Mutational analysis of a nanobody designed against a helix-turn-helix regulator

The amino-terminal methionine of the target, a helix-turn-helix transcriptional regulator from the Terrabacteria group, offered the designed nanobody both a flexible hydrophobic side chain and a backbone available for hydrogen bonding. Binding was never measured, and all structures and effects described here came from computational prediction.

Target sequence: MTLNLNVEYLREILNTRGWSERQFALKTGLSSSTVSRILNKKRGVGAKTLLAIREALKDIPLEKLFFIN

Starting nanobody sequence: QVQLVESGGGLVQAGGSLRLSCAASGRISSIVLMGWFRQAQGKEREFVATIFWFAGMTYYTNSVKGRFTISRDDATNTVYLQMNSLKPEDTAIYYCAAAVNVDYIKVDNPDQYKYWGQGTQVTVSS

A model of the two together, with the target as the first chain:
């Protein structure tokens, strides 16, 4: 059972806020390559990514952003 | 360094209930997952349930879903496993475990859990 990011929902949030991928990288402190791989579903979710996204998107419940399958 | 201390195990009749506790101390700010594994005699350690330390997300192995509930108390840094409708096949040593800084979160992989308690015996009699 692996933790996954709801990439489609995250993209909707970024679009609603007018945030580019670069701006999201700056807000999370993740590298641009990490952000690109996450948004293209090429990377699983680790502890650092989980915490970084939580801090950048504190107003979004984690249950809407992440799931286990 | 994180220390985990389990309590609440014991002998109970089939259909009964127990509540396990796991108190965490030390560098608890690094914990991402805290959960329970169990090991029956002659078997491998198997995943039971886990909770994300800073969120209410919980996950269960299929055989306990609907019978067991994992929860946390932030004030005491304690995680609970409420075990209801216990069956003889739930008999095992129950271990509390904590995962920190992992590259990919796989909640049911014991290798991702760096810290472990001493274990508490749960025996369910027929």
């Amino acid at each position: 059972m692996t933790l996954n990011l709801n990439v489609e929902y995250l993209r909707e949030i970024l679009n609603t806020r007018g945030w580019s991928e670069r701006q999201f990288a700056l807000k999370t402190g993740l590298s641009s390559s990490t952000v690109s791989r996450i948004l293209n579903k090429k990377r699983g979710v680790g502890a650092k990514t989980l915490l970084a996204i939580r801090e950048a998107l504190k107003d979004i419940p984690l249950e809407k952003l992440f799931f286990i399958n | 360094q994180v220390q985990l201390v389990e309590s609440g195990g014991g002998l109970v009749q089939a259909g009964g209930s127990l509540r396990l506790s796991c108190a965490a101390s030390g560098r608890i700010s690094s914990i991402v997952l805290m959960g329970w594994f169990r090991q029956a005699q002659g078997k491998e350690r198997e995943f039971v349930a886990t909770i994300f330390w800073f969120a209410g997300m919980t996950y269960y192995t299929n055989s306990v879903k609907g019978r067991f509930t994992i929860s946390r108390d932030d004030a005491t840094n304690t995680v609970y496993l409420q075990m209801n409708s216990l069956k003889p096949e739930d008999t095992a040593i129950y271990y509390c475990a904590a995962a920190v800084n992992v590259d990919y979160i796989k909640v049911d992989n014991p290798d991702q859990y760096k810290y472990w308690g001493q274990g508490t015996q749960v025996t369910v009699s027929s």

Residues were numbered sequentially along each chain, not by an antibody scheme. In the starting model, the binder's CDR3 formed backbone hydrogen bonds with target Met1, Leu3, Val45, Gly46 and Ala47, while CDR2 covered a largely hydrophobic surface around target Leu50, Leu51 and Leu62. Each trial mutated the best binder so far, termed the baseline, which was replaced only where stated.

(1) Binder Val102, in CDR3, shared a backbone hydrogen bond with target Ala47. The mutation p.Val102Ala was predicted to disfavor binding. The variant could not be placed reliably on the target, leaving no contacts to explain the result.

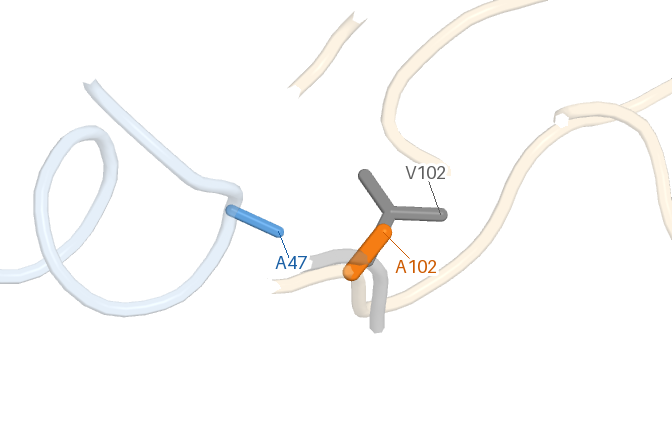
The p.Val102Ala site beside target Ala47, with the old side chain in gray, the new one in orange and the target in blue. Only one of the repeated predictions is pictured each time, with dashes for its possible hydrogen bonds; a bond that most other predictions lack is treated as absent in the text.

(2) The mutation p.Lys106Val replaced a CDR3 lysine that only grazed target Met1 and Thr2. The binder's modelled hold on the target was essentially unchanged. Valine was equally peripheral, suggesting that the lysine's charge had contributed little.

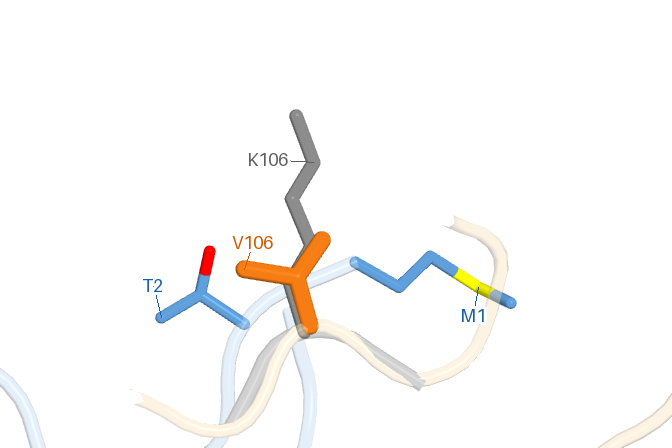
The p.Lys106Val site with target Met1 and Thr2.

(3) In CDR1, p.Met34Ile altered a residue with no persistent target contact. Its computed effect on binding was neutral. Isoleucine also stayed clear of the target, which probably made this hydrophobic exchange easy to accommodate.

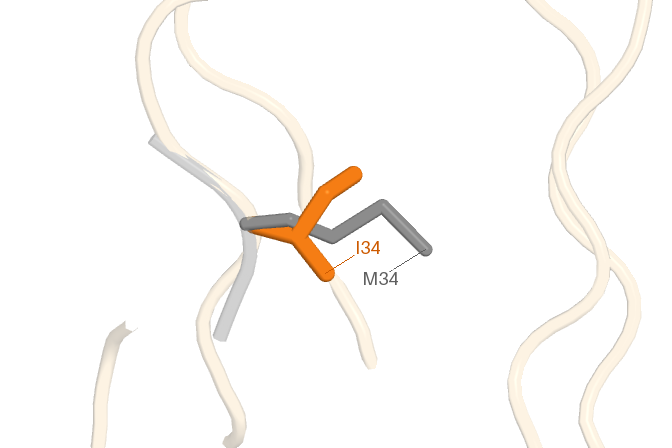
The p.Met34Ile site, with no target residue near enough to draw.

(4) This trial combined p.Gly56Asp, p.Tyr104Glu and p.Lys106Val. Binder Tyr104 had rested against target Arg43 and Gly44, while Gly56 skirted target Glu63 and Lys106 skirted Met1 and Thr2. The prediction was a gain in binding, and the variant became the baseline. Glu104 now lay against target Thr2 and Gly44, Val106 against Thr2, and Asp56 remained marginal. Closer packing around Thr2, or added negative charge near Arg43, may have helped. No single mutation could be credited, although p.Lys106Val alone had been neutral.

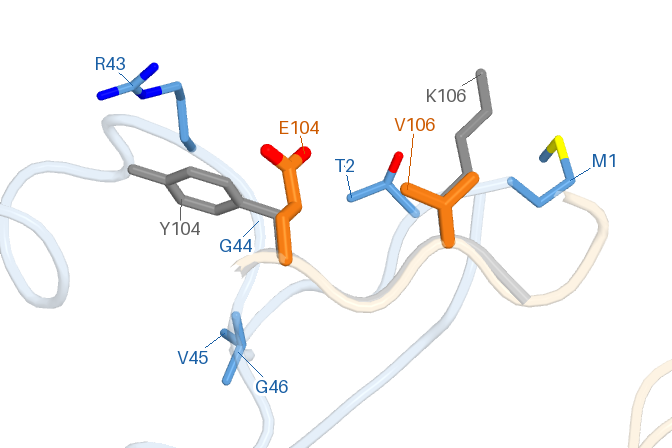
The p.Tyr104Glu and p.Lys106Val sites with target Met1, Thr2 and Arg43 to Gly46.

(5) The mutation p.Tyr59Trp enlarged a CDR2 ring that contacted target Met1 and Ile68. The resulting complex was predicted to be looser than with the baseline. Tryptophan kept Ile68 but lost Met1, perhaps because the larger ring could not fit against both.

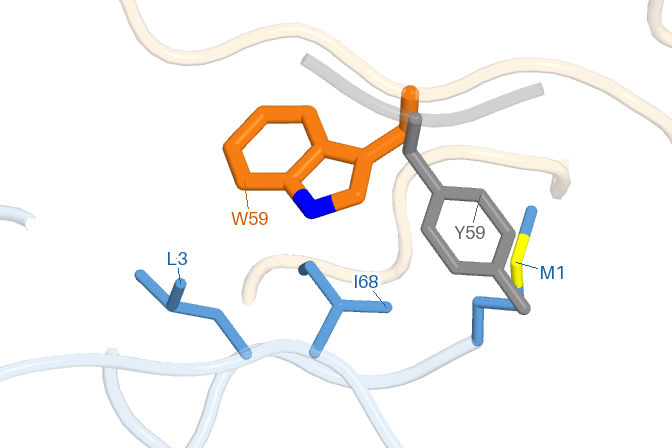
The p.Tyr59Trp site with target Met1, Leu3 and Ile68.

(6) Binder Asp108, in CDR3, lay against target Met1 and hydrogen-bonded to its backbone. Relative to the baseline, p.Asp108Leu was predicted to disfavor complex formation strongly. No dependable binding arrangement emerged. Leucine resembles aspartate in shape, but its side chain cannot accept a hydrogen bond, so a polar anchor at the target's amino terminus was probably lost.

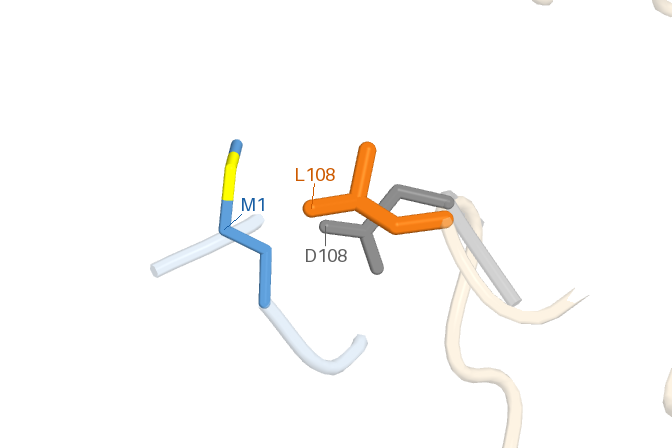
The p.Asp108Leu site with target Met1.

(7) Binder Phe52, in CDR2, sat against target Leu3 and Leu50. The mutation p.Phe52Leu had a neutral influence on predicted binding. Leucine retained both contacts, implying that a hydrophobic side chain sufficed without an aromatic ring.

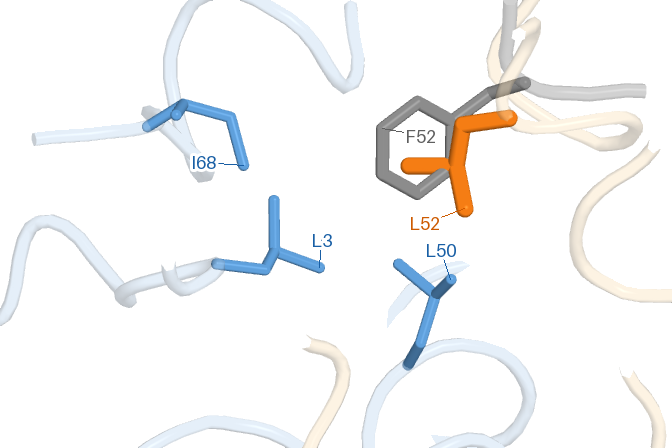
The p.Phe52Leu site with target Leu3, Leu50 and Ile68.

(8) The mutation p.Asn101Tyr replaced a CDR3 residue in glancing contact with target Ala47. In this variant, the binder's predicted hold was weaker. Tyrosine merely brushed target Ala47 and Lys48, and its bulk may have disturbed the loop without adding useful packing.

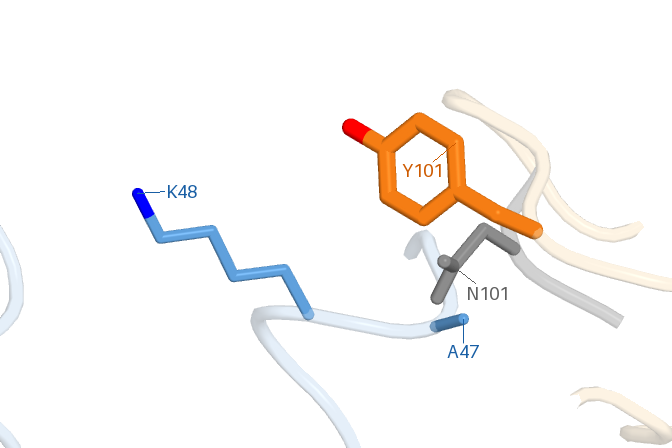
The p.Asn101Tyr site with target Ala47 and Lys48.

(9) The mutations p.Tyr59Trp, p.Asn101Leu and p.Asp108His were introduced together. The original residues had, respectively, contacted target Met1 and Ile68, grazed Ala47, and bonded to the Met1 backbone. The computed effect on binding was strongly negative, and the binder's placement became uncertain. The contributions could not be separated, although p.Tyr59Trp and another replacement of Asp108 had each been unfavorable alone.

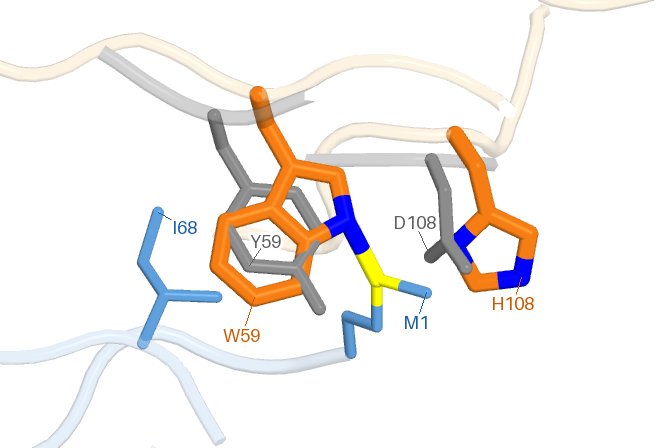
The p.Tyr59Trp and p.Asp108His sites with target Met1 and Ile68.

(10) Binder Ile105, in CDR3, formed backbone hydrogen bonds with target Leu3 and Val45 and nestled against Leu3 and Gly46. The prediction for p.Ile105Val was a loss in binding. Valine kept all these contacts, so they did not explain the result, though its shorter side chain may have filled the space less completely.

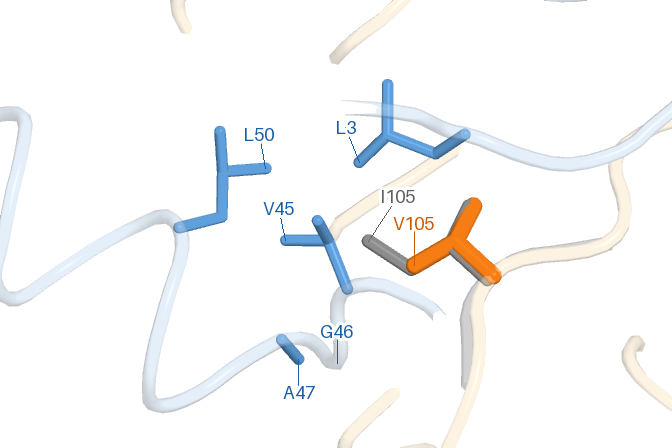
The p.Ile105Val site with target Leu3, Val45 to Ala47, and Leu50.

(11) The mutation p.Ala99Leu enlarged a CDR3 residue that made no sustained contact with the target. The complex was predicted to be tighter, and this variant became the baseline. Leucine made no lasting contact either, so any benefit was presumably indirect, perhaps through support of the loop's conformation.

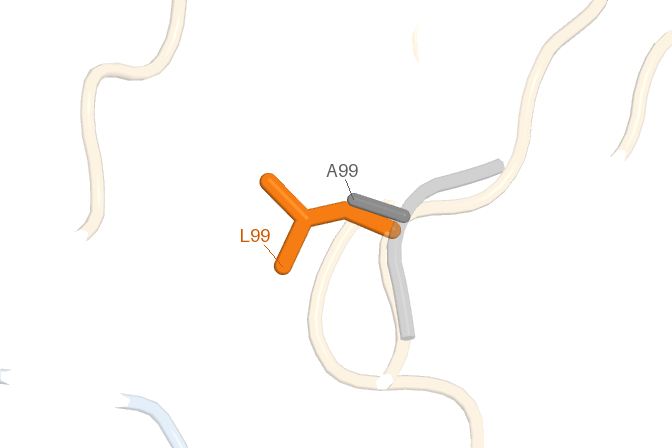
The p.Ala99Leu site, with no target residue near enough to draw.

(12) This trial combined p.Tyr59His, p.Asp103Pro and p.Asp108Glu. Binder Tyr59 had contacted target Ile68, while Asp103 and Asp108 bonded to the backbones of target Gly46 and Met1, respectively. Relative to the baseline, the combination seemed to disfavor complex formation in the model. Those contacts survived and His59 also reached Met1, but binder Glu104 lost target Thr2 and Val107 lost its packing against Met1. CDR3 may have shifted, though the responsible mutation could not be identified.

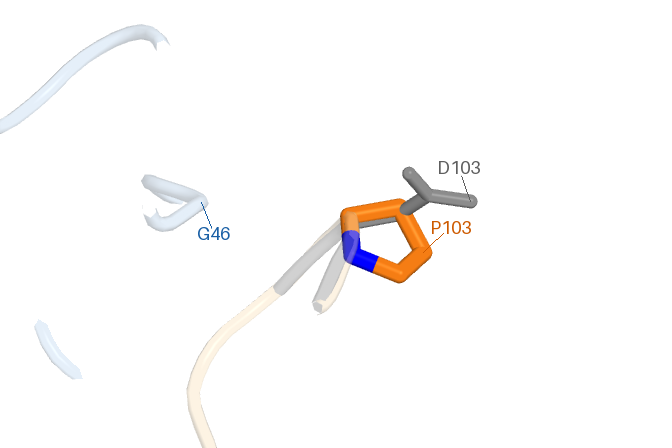
The p.Asp103Pro site with target Gly46.

(13) The mutation p.Asp108Ala removed the carboxylate that bonded to the backbone of target Met1. It was predicted to disfavor binding. Alanine still touched Met1 but formed no hydrogen bond, suggesting that packing alone was an inadequate substitute.

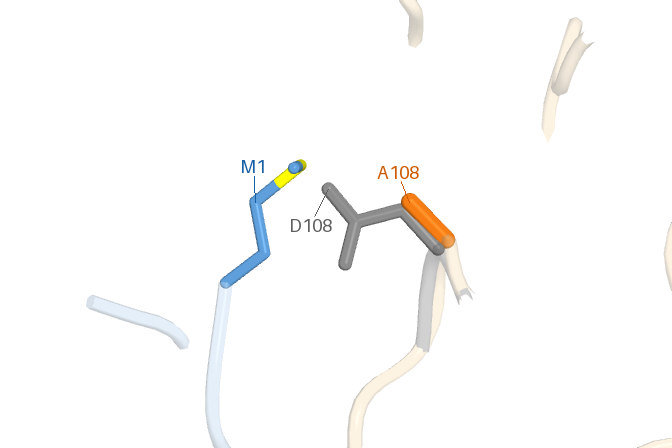
The p.Asp108Ala site with target Met1.

(14) In p.Asp108Tyr, an aromatic residue replaced the same hydrogen-bonding partner of target Met1. The binder's modelled hold was much weaker. Tyrosine contacted Met1 without the bond, and binder Glu104 parted from target Thr2. Because tyrosine and leucine both fared worse than alanine, bulk probably compounded the loss of the carboxylate.

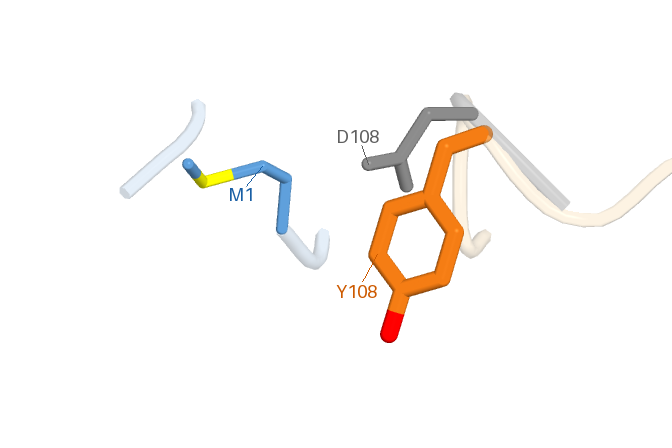
The p.Asp108Tyr site with target Met1.

(15) Binder Met57, in CDR2, stretched across target Leu62, Glu63 and Phe66. The computed effect of p.Met57Ser on binding was negative. Serine exchanged this packing for a hydrogen bond to Glu63, while binder Phe52 gained contact with Leu62. A polar bond competing with water apparently could not repay the lost hydrophobic coverage.

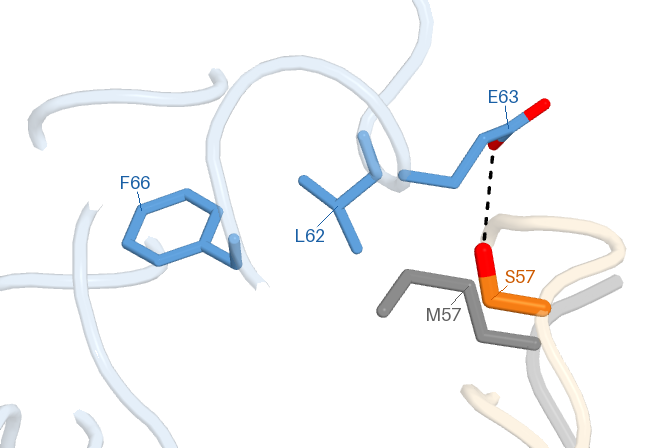
The p.Met57Ser site with target Leu62, Glu63 and Phe66.

(16) The mutation p.Val102Ala recurred on the current baseline, where valine still shared a backbone hydrogen bond with target Ala47. The prediction was a gain in binding, and the variant became the baseline. Alanine kept the bond, binder Ile105 gained contact with Ala47, and Glu104 lost target Thr2. The smaller residue may have let the loop settle closer, but given the loss in trial 1, this presumably depended on the mutations adopted since.

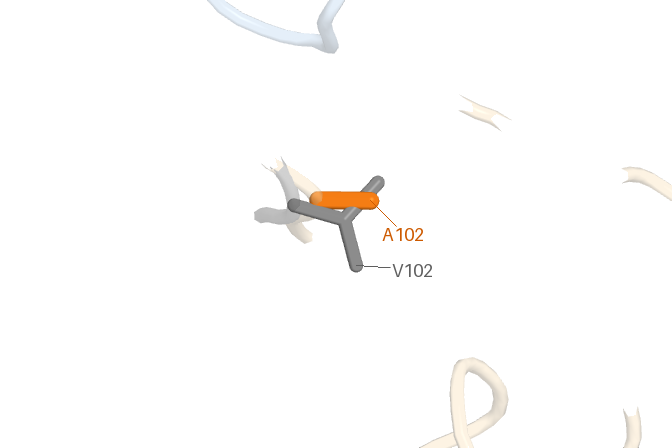
The p.Val102Ala site, drawn without target residues.

(17) The mutation p.Asn101Ser shortened a binder residue that lightly touched target Ala47. The predicted complex was likely no different in strength from the baseline. Serine touched Ala47 just as lightly, suggesting that this position accepted small polar residues more readily than tyrosine.

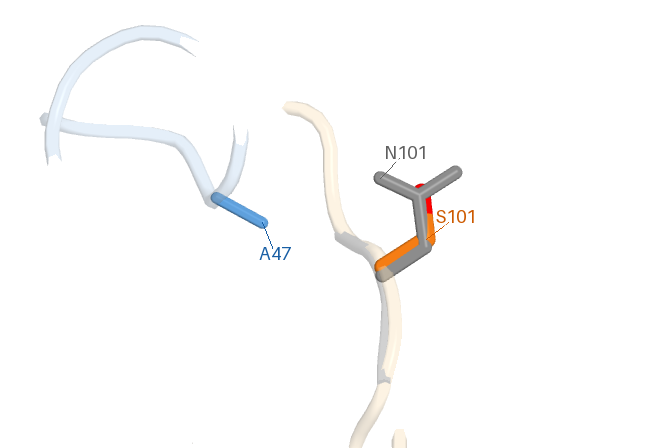
The p.Asn101Ser site with target Ala47.

(18) This trial combined p.Val32Thr, p.Phe52Trp and p.Phe54Tyr. Binder Val32, in CDR1, had skimmed target Ala47, Leu50 and Leu51; Phe52 had contacted Leu3 and Leu50; and Phe54 had lain among Leu50, Leu51, Arg54 and Leu62. Relative to the baseline, the combination was predicted to disfavor complex formation strongly. Thr32 met target Ala47, Trp52 contacted Leu3 and Ile68, and Tyr54 retained only Arg54. Added bulk and polarity probably displaced CDR2 from the helical leucines, although no mutation was tested alone.

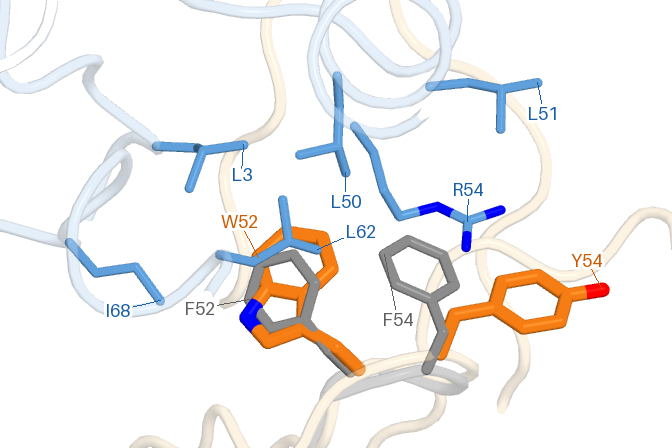
The p.Phe54Tyr and p.Phe52Trp sites with target Leu3, Leu50, Leu51, Arg54, Leu62 and Ile68.

The best design came from trial 16 and carried p.Gly56Asp, p.Ala99Leu, p.Val102Ala, p.Tyr104Glu and p.Lys106Val. Its predicted binding was far better than that of the starting nanobody, and its interface was modelled with confidence.

Final nanobody sequence: QVQLVESGGGLVQAGGSLRLSCAASGRISSIVLMGWFRQAQGKEREFVATIFWFADMTYYTNSVKGRFTISRDDATNTVYLQMNSLKPEDTAIYYCAALVNADEIVVDNPDQYKYWGQGTQVTVSS

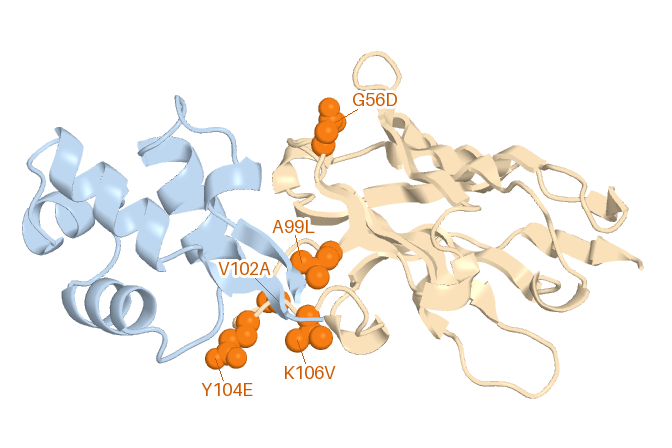
The final complex, with the target in pale blue, the binder in pale orange and the mutated side chains as orange spheres.

The predictions favored a binder whose CDR3 paired with the target's backbone through positions 102 to 105 and 107. Isoleucine was preferred over valine at 105, and aspartate at 108 suited the backbone of target Met1. Leucine at 99 helped, as did Asp56, Glu104 and Val106 as a set, whereas alanine at 102 helped only in the background containing these changes. In CDR2, the models favored hydrophobic coverage: phenylalanine or leucine at 52 and phenylalanine at 54 against the target's leucines, methionine at 57 over target Leu62 and Phe66, and tyrosine at 59 against target Ile68. They argued against removing the carboxylate at 108, especially for a bulky residue, and against serine at 57, tryptophan at 59, tyrosine at 101, and combined increases in bulk and polarity over the leucine patch.